# Designing a minibinder against a thioredoxin family protein

A methionine sits in a surface loop of the target, a thioredoxin family protein from Bacillota, offering a flexible, nonpolar side chain for a partner to surround. The partner here is a helical minibinder of 94 residues. All structures and outcomes below come from computer modelling, and none from experiment.

Target sequence: MNLFNKKKETSKNDGSEASCLPKIGGQGTGGSVRIKILGSGCAKCHALEKSVRAALEELHLEAAIDDVTDFSQIAAYGVMTTPALVVDNVVVSYGKVLKTEEAKGLIAAARKKSE

Starting binder: SSSSSSALQIRMKRVAVEAFERLKRRYEREGGSPKEFLKESFREYARRMGVDDDYENSDNFKMVEGMNEKELREMIKMLSDILKKNKKELEALQ

Folding the sequences together gives this model.
């Protein structure tokens, strides 16, 4: 009897959780932060989000992450090259996909200035 | 003085205004493809901001490639309005 453990070859994930859940994982140890990722949701934007989520976990921060895809809103930040990272309303990076270590440094630095 | 802008954000807004205004005046004077104008404007912005020149894989390049002429002209108008607003904001900071 071996049929209920069959791995589904899911080619389709539940996109609704990825697109509209601003909450990150469990509780952080001492802070929260608001993150916006500016861009169309392409592969580069997803890679940036992955690095940012890893950075937030290493910093032990709980974060609200918004994916901003409306070009008029992106342009209003002054951003014309995406993906871009906004930390607590401050644009900290543009036009590149950050590695986890880069995102960690930028997030930590931006929070320190806003305190 | 409602929203604070970082030095980076101020520079980004200034470069966007300067890059697009120069190319927009040429576009309005000489005509041409609205698609090529937008692509050139995004490329010039990226060049001035020191962004990697992989611009053909950029979101903005792909977005423009997928638009028809009506959409492109609407985007040019919307972008011009945003940049005009940003220019006034920059002037108020001086």
């Amino acid at each position: 009897m071996n049929l209920f453990n069959k791995k589904k070859e899911t080619s389709k994930n539940d996109g609704s959780e990825a697109s509209c859940l601003p909450k990150i994982g469990g509780q952080g140890t001492g802070g929260s932060v608001r993150i916006k990722i500016l861009g169309s949701g392409c592969a580069k934007c997803h890679a940036l989000e992955k690095s940012v989520r890893a950075a937030l976990e290493e910093l032990h921060l709980e974060a609200a992450i918004d994916d901003v895809t409306d070009f008029s809103q992106i342009a209003a930040y002054g951003v014309m090259t995406t993906p871009a990272l906004v930390v607590d309303n401050v644009v900290v990076s543009y036009g590149k996909v950050l590695k986890t270590e880069e995102a960690k440094g930028l997030i930590a630095a931006a929070r320190k200035k806003s305190e | 003085s409602s929203s604070s802008s970082s030095a980076l954000q101020i520079r980004m807004k200034r470069v966007a205004v300067e890059a697009f205004e120069r190319l927009k005046r040429r576009y309005e004077r000489e005509g041409g493809s609205p698609k090529e104008f937008l692509k050139e404007s995004f490329r010039e912005y990226a060049r001035r901001m020191g962004v990697d020149d992989d611009y053909e894989n950029s979101d903005n390049f792909k977005m423009v490639e997928g638009m028809n002429e009506k959409e492109l002209r609407e985007m040019i108008k919307m972008l011009s309005d945003i940049l005009k607003k940003n220019k006034k904001e920059l002037e108020a900071l001086q």

Each mutant is built on, and compared with, the best design so far, called the incumbent. Swaps are always in the binder.

## Mutant 1

What happens with Gln9 to Glu in helix 1 and Met78 to Leu in helix 4?

Result: The modelled interface deteriorates, so the starting design stays. Gln9 hydrogen-bonds to the backbone of target Tyr77 and rests against Val91. Glu9 keeps the Val91 contact but moves its hydrogen bond to that residue's backbone. Leu78 retains target Ser72 and loses Phe71, perhaps because leucine has less reach than methionine.

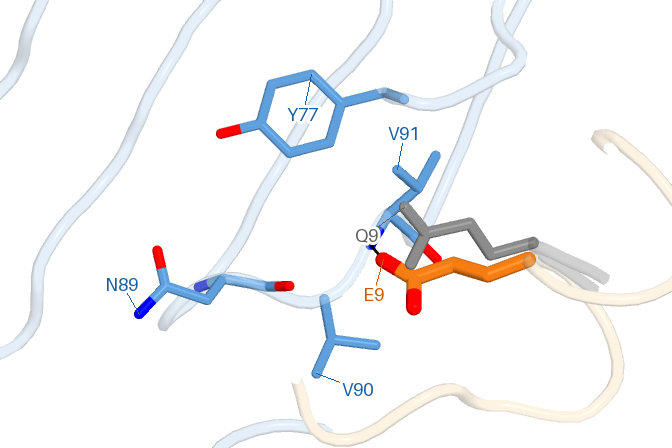
Gln9 to Glu near target Tyr77 and Val91, with the old side chain gray, the new one orange and target residues blue. Here and below, any dashes link polar atoms that lie close in one sampled model; the text goes by what most predictions agree on, which may be fewer bonds.

## Mutant 2

How does helix 4 respond to Met78 to Asn and Leu83 to Ser?

Result: The pair is predicted to be neutral and is not kept. Asn78 gives up target Phe71 and only grazes Ser72, while Ser83 lets go of target Met80. Binder Ala16 also leaves Met80, and Asp59 loses its hydrogen bond to target Thr82. The contacts do not explain why these losses cost so little.

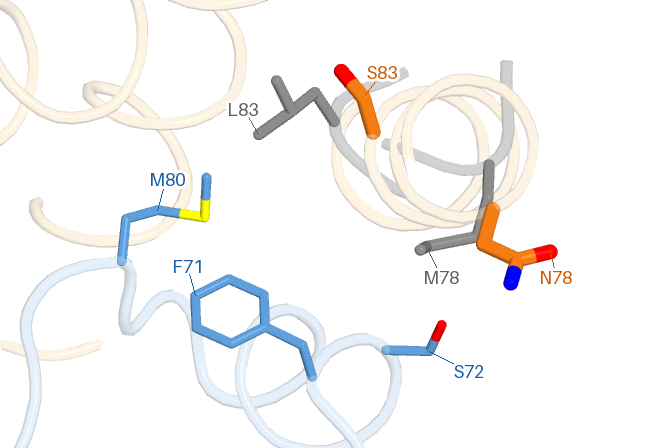
Met78 to Asn and Leu83 to Ser, with target Phe71, Ser72 and Met80.

## Mutant 3

What follows from Asp59 to Leu in helix 3 and Asn86 to Arg in helix 4?

Result: This is computed to be strongly unfavorable, and the mutant is dropped. The binder can no longer be placed with confidence. Asp59 hydrogen-bonds to target Ser40 and Thr82 and lies against Cys42, whereas Asn86 merely brushes Ala75, Ala76 and Gly78. Leucine cannot supply those bonds, a plausible cause, although the bulky arginine may contribute.

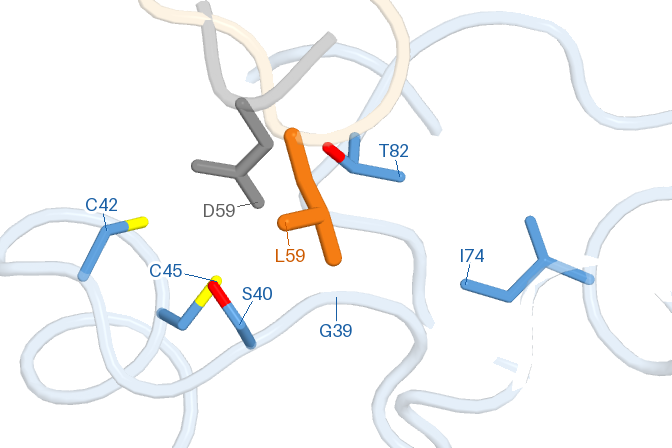
Asp59 to Leu beside target Ser40, Cys42 and Thr82.

## Mutant 4

How do Lys13 to Leu in helix 1 and Asn57 to Met in helix 3 fare?

Result: They are predicted to be deleterious and are discarded. Leu13 meets target Tyr77 and Gly78 as lysine does, and neither residue at 57 holds a lasting contact. The pose shifts, however. Binder Glu56 reaches target Gly95, but Gln9 loses Val91, Leu79 loses Met80, and Asp59 loses its bond to Thr82. The cost may lie in that rearrangement.

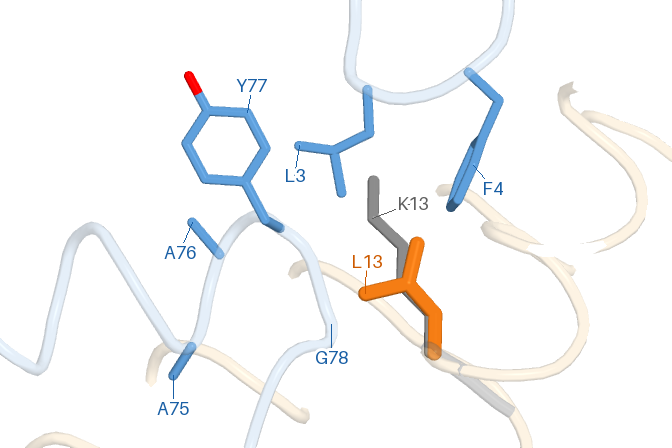
Lys13 to Leu near target Tyr77 and Gly78, with the old binder overlaid on the new pose.

## Mutant 5

What is the effect of Asn57 to Asp and, in helix 4, Met75 to Glu?

Result: The modelled interface deteriorates, and the incumbent stands. Met75 lies against target Phe71, but Glu75 scarcely reaches it, and a carboxylate is a poor partner for a nonpolar ring. Position 57 remains unengaged. A new hydrogen bond from binder Asn86 to the backbone of target Ala75 apparently fails to compensate.

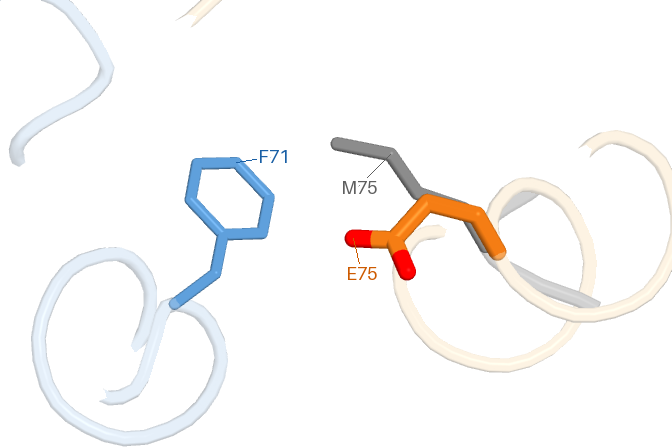
Met75 to Glu beside target Phe71.

## Mutant 6

Does anything change with Ala46 to Gln in helix 2 and Asn57 to Glu?

Result: The swaps are predicted to be neutral and are left behind. Gln46 only skims target Thr81, as alanine does, and Glu57 finds no regular partner. Both positions seem peripheral enough to accept these longer polar side chains.

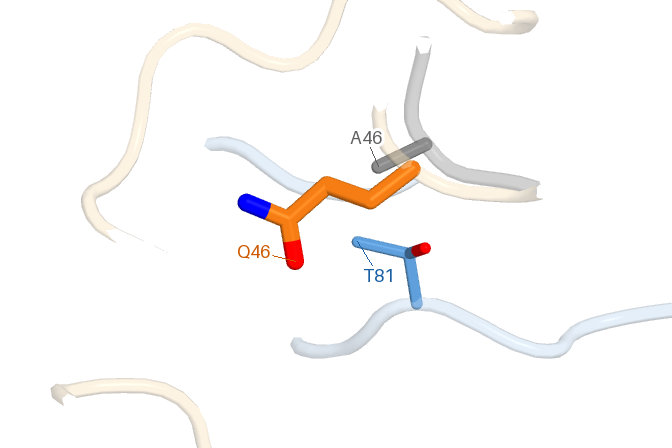
Ala46 to Gln near target Thr81.

## Mutant 7

What do Ser6 to Met and Gln9 to Leu do in helix 1?

Result: The combination is computed to be unfavorable and is set aside. Met6 loses serine's faint contact with target Val90 and Val91. Leu9 cannot reproduce glutamine's hydrogen bond to target Tyr77, barely meets that residue, and leaves Val91. The backbone hydrogen bond from binder Met49 to target Tyr94 also disappears. Here, greasier side chains yield less contact.

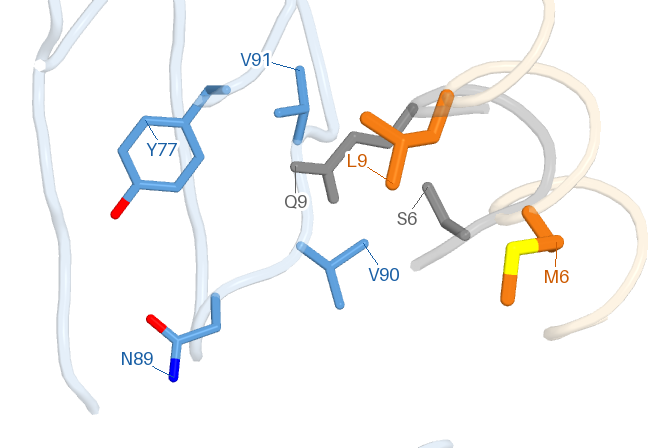
Gln9 to Leu and Ser6 to Met near target Tyr77, Val90 and Val91.

## Mutant 8

Where do Ala16 to Tyr in helix 1 and Asp59 to Asn lead?

Result: The modelled interface deteriorates sharply, and neither swap survives. No reliable pose emerges. Ala16 sits against target Met80, where a tyrosine ring may not fit. Asn59 keeps aspartate's shape but loses its charge and turns one hydrogen-bond acceptor into a donor, which could disturb the bonds to target Ser40 and Thr82. Either swap could be responsible.

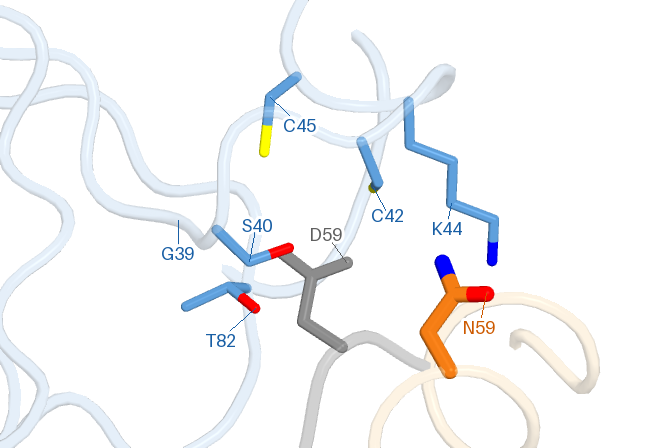
Asp59 to Asn near target Ser40, Cys42 and Thr82, with the mutant overlaid on the earlier pose.

## Mutant 9

How does the design take Ile82 to Val and Asn86 to Leu, both in helix 4?

Result: The modelled interface improves, and this mutant becomes the incumbent. Val82 keeps isoleucine's contacts with target Ser72 and Ala75 and adds Ala76. Leu86 settles on Ala76, which asparagine only brushes. Together they probably give the methyl groups of this target helix a closer nonpolar cover.

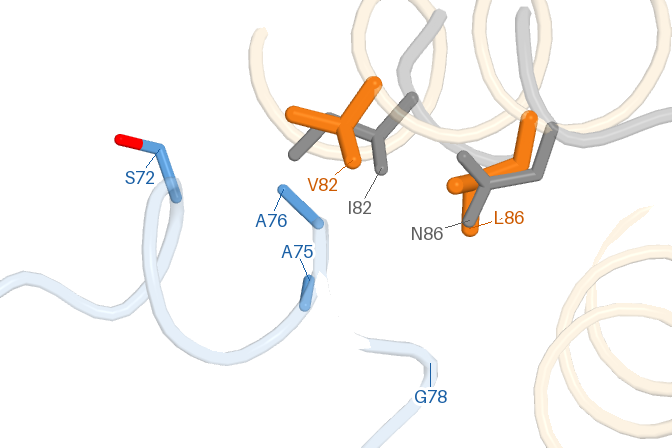
Ile82 to Val and Asn86 to Leu against target Ser72, Ala75 and Ala76.

## Mutant 10

What about Ala46 to Ile and Met49 to Thr in helix 2?

Result: These are predicted to be deleterious, leaving the incumbent in place. Ile46 makes firmer contact with target Thr81, and Thr49 preserves both the backbone hydrogen bond and the packing with target Tyr94. The backbone of binder Asn57 even gains a bond to target Lys44. The contacts leave the decline unexplained, though both new residues are beta-branched, which helices tend to disfavor.

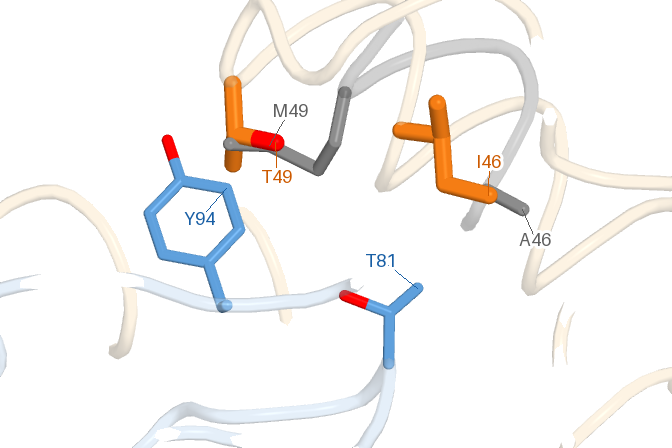
Met49 to Thr and Ala46 to Ile, with target Tyr94 and Thr81.

## Mutant 11

What comes of Ala16 to Lys together with Met75 to Phe?

Result: The pair is computed to be highly unfavorable and is abandoned. The model cannot settle on a binding position. Lysine brings length and charge to a spot where alanine meets target Met80, and phenylalanine replaces a pliable chain beside target Phe71 with a rigid ring. Crowding at either site is plausible.

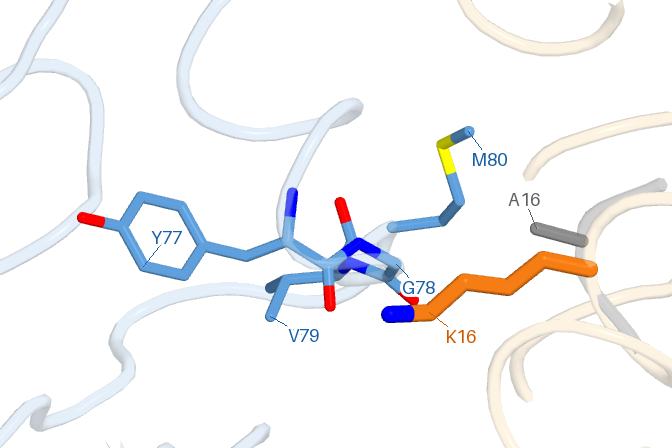
Ala16 to Lys near target Gly78 and Met80, with the mutant overlaid on the earlier pose.

## Mutant 12

How does helix 2 behave with Phe42 to Leu and Tyr45 to Leu?

Result: A large deterioration is predicted, so the incumbent remains. The mutant has no dependable pose. Phe42 bridges target Phe71 and Met80, while Tyr45 lies along target Val79, Met80 and Thr81 and hydrogen-bonds to the Gly78 backbone. Leucines stay nonpolar but offer neither broad rings nor a hydroxyl, so shape probably matters here as well as hydrophobicity.

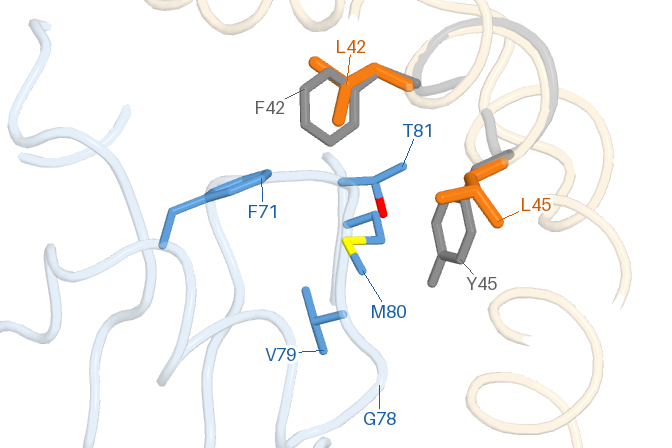
Tyr45 to Leu and Phe42 to Leu around target Phe71, Gly78 and Met80.

## Mutant 13

What happens in helix 1 with Ser5 to Ala and Gln9 to Asn?

Result: The swaps are predicted to be beneficial and pass into a new incumbent. By this stage Gln9 simply rests on target Val91, and Asn9 adds a hydrogen bond to its backbone. Glu9 makes such a bond in the unfavorable Mutant 1, so a short, neutral amide may be what suits the site. Position 5 stays clear of the target, but alanine could help by steadying the helix.

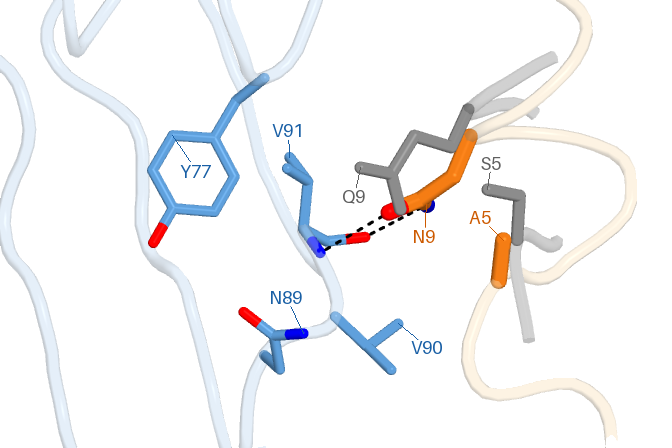
Gln9 to Asn and Ser5 to Ala, with target Tyr77 and Val91.

## Mutant 14

How do Asn9 to Phe and Asn57 to Asp compare with the incumbent?

Result: They are computed to be unfavorable and go no further. Phe9 contacts target Tyr77 and Val91 but forfeits the hydrogen bond, and binder Met12 loses target Gly78. Asp57 exchanges faint contacts with target Met80 and Thr81 for a backbone bond to Lys44. Binder Phe20 gains Met80, and Asp59 recovers Thr82. The losses on helix 1 may outweigh these gains.

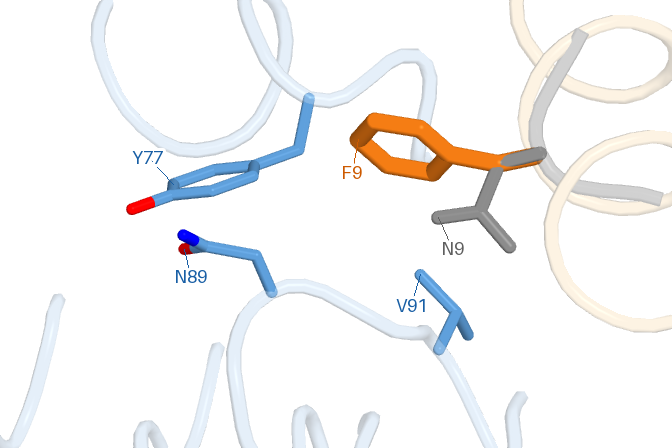
Asn9 to Phe near target Tyr77 and Val91, with the old binder overlaid on the new pose.

## Mutant 15

What do Leu83 to Met and Lys88 to Arg bring to helix 4?

Result: The modelled interface improves, and both swaps join the incumbent. Met83 touches target Met80 as leucine does, position 88 stays off the target, and binder Ala16 loses its Met80 contact. Flexible methionine might fit more comfortably, but the contacts show no clear reason for the gain.

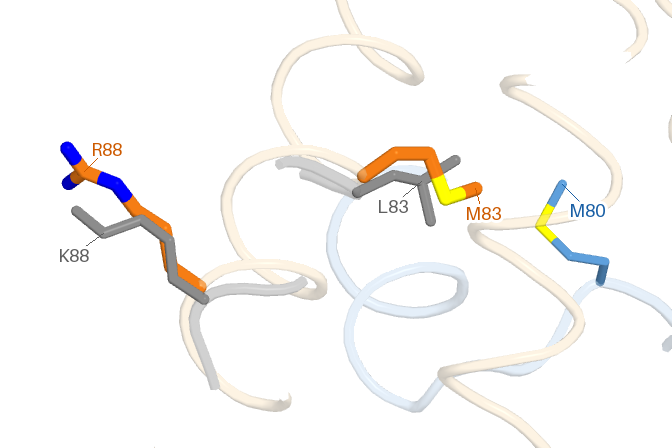
Leu83 to Met and Lys88 to Arg, with target Met80.

## Mutant 16

What is the outcome of Met12 to Arg in helix 1 and Asn57 to Lys?

Result: This is predicted to be severely deleterious and is not retained. Met12 nestles among target Gly78, Val79, Val91 and Tyr94. Arg12 loses Val79 and hydrogen-bonds to the Tyr77 backbone. Binder Asn9 comes away from Val91, and Met49 loses its bond to Tyr94. Lys57 just grazes target Lys44, while binder Asn60 gains a bond to Thr82. A charge in this largely nonpolar patch is the likelier cause.

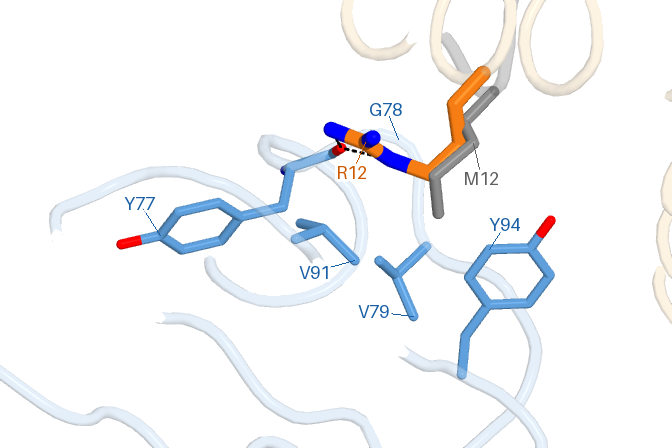
Met12 to Arg among target Tyr77, Gly78, Val79, Val91 and Tyr94.

## The best design

Mutant 15 is the best overall, with a confidently modelled interface that is computed to be far more favorable than the starting one. It carries Ser5 to Ala, Gln9 to Asn, Ile82 to Val, Leu83 to Met, Asn86 to Leu and Lys88 to Arg.

Final binder: SSSSASALNIRMKRVAVEAFERLKRRYEREGGSPKEFLKESFREYARRMGVDDDYENSDNFKMVEGMNEKELREMIKMLSDVMKKLKRELEALQ

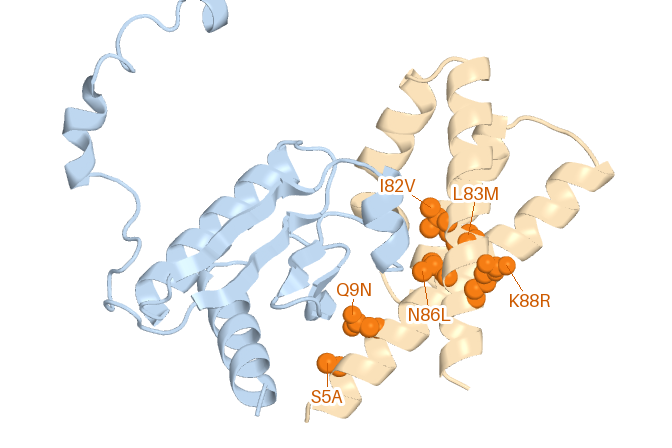
The final complex, with the target pale blue, the binder pale orange and side chains that differ from the start as orange spheres.

## What this target wants

Because the swaps come in pairs, preferences at single positions are inferences. The predictions favor a nonpolar collar around target Met80 and Phe71. Binder Phe42 and Leu79 touch both, Tyr45 and Met83 cover Met80, and methionines 63, 75 and 78 meet Phe71. Positions 78 and 83 appear the more forgiving. Nearby, Val82 and Leu86 supply aliphatic cover for target Ala76.

On the strand side, the predictions favor uncharged Met12 against target Val79, Val91 and Tyr94, with binder Met49 and Val51 also on Tyr94. Polar groups fit where they meet target backbone: Asn9 at Val91, Tyr45 at Gly78 and Asn60 at Met80. Asp59 seems worth keeping, since both mutants that replace it fare far worse, although in the final model it retains only its contact with target Cys42.

The predictions argue against bulk at binder position 16, charge at 12, glutamate or phenylalanine at 75, nonpolar residues at 9, and trading both rings at 42 and 45 for leucine.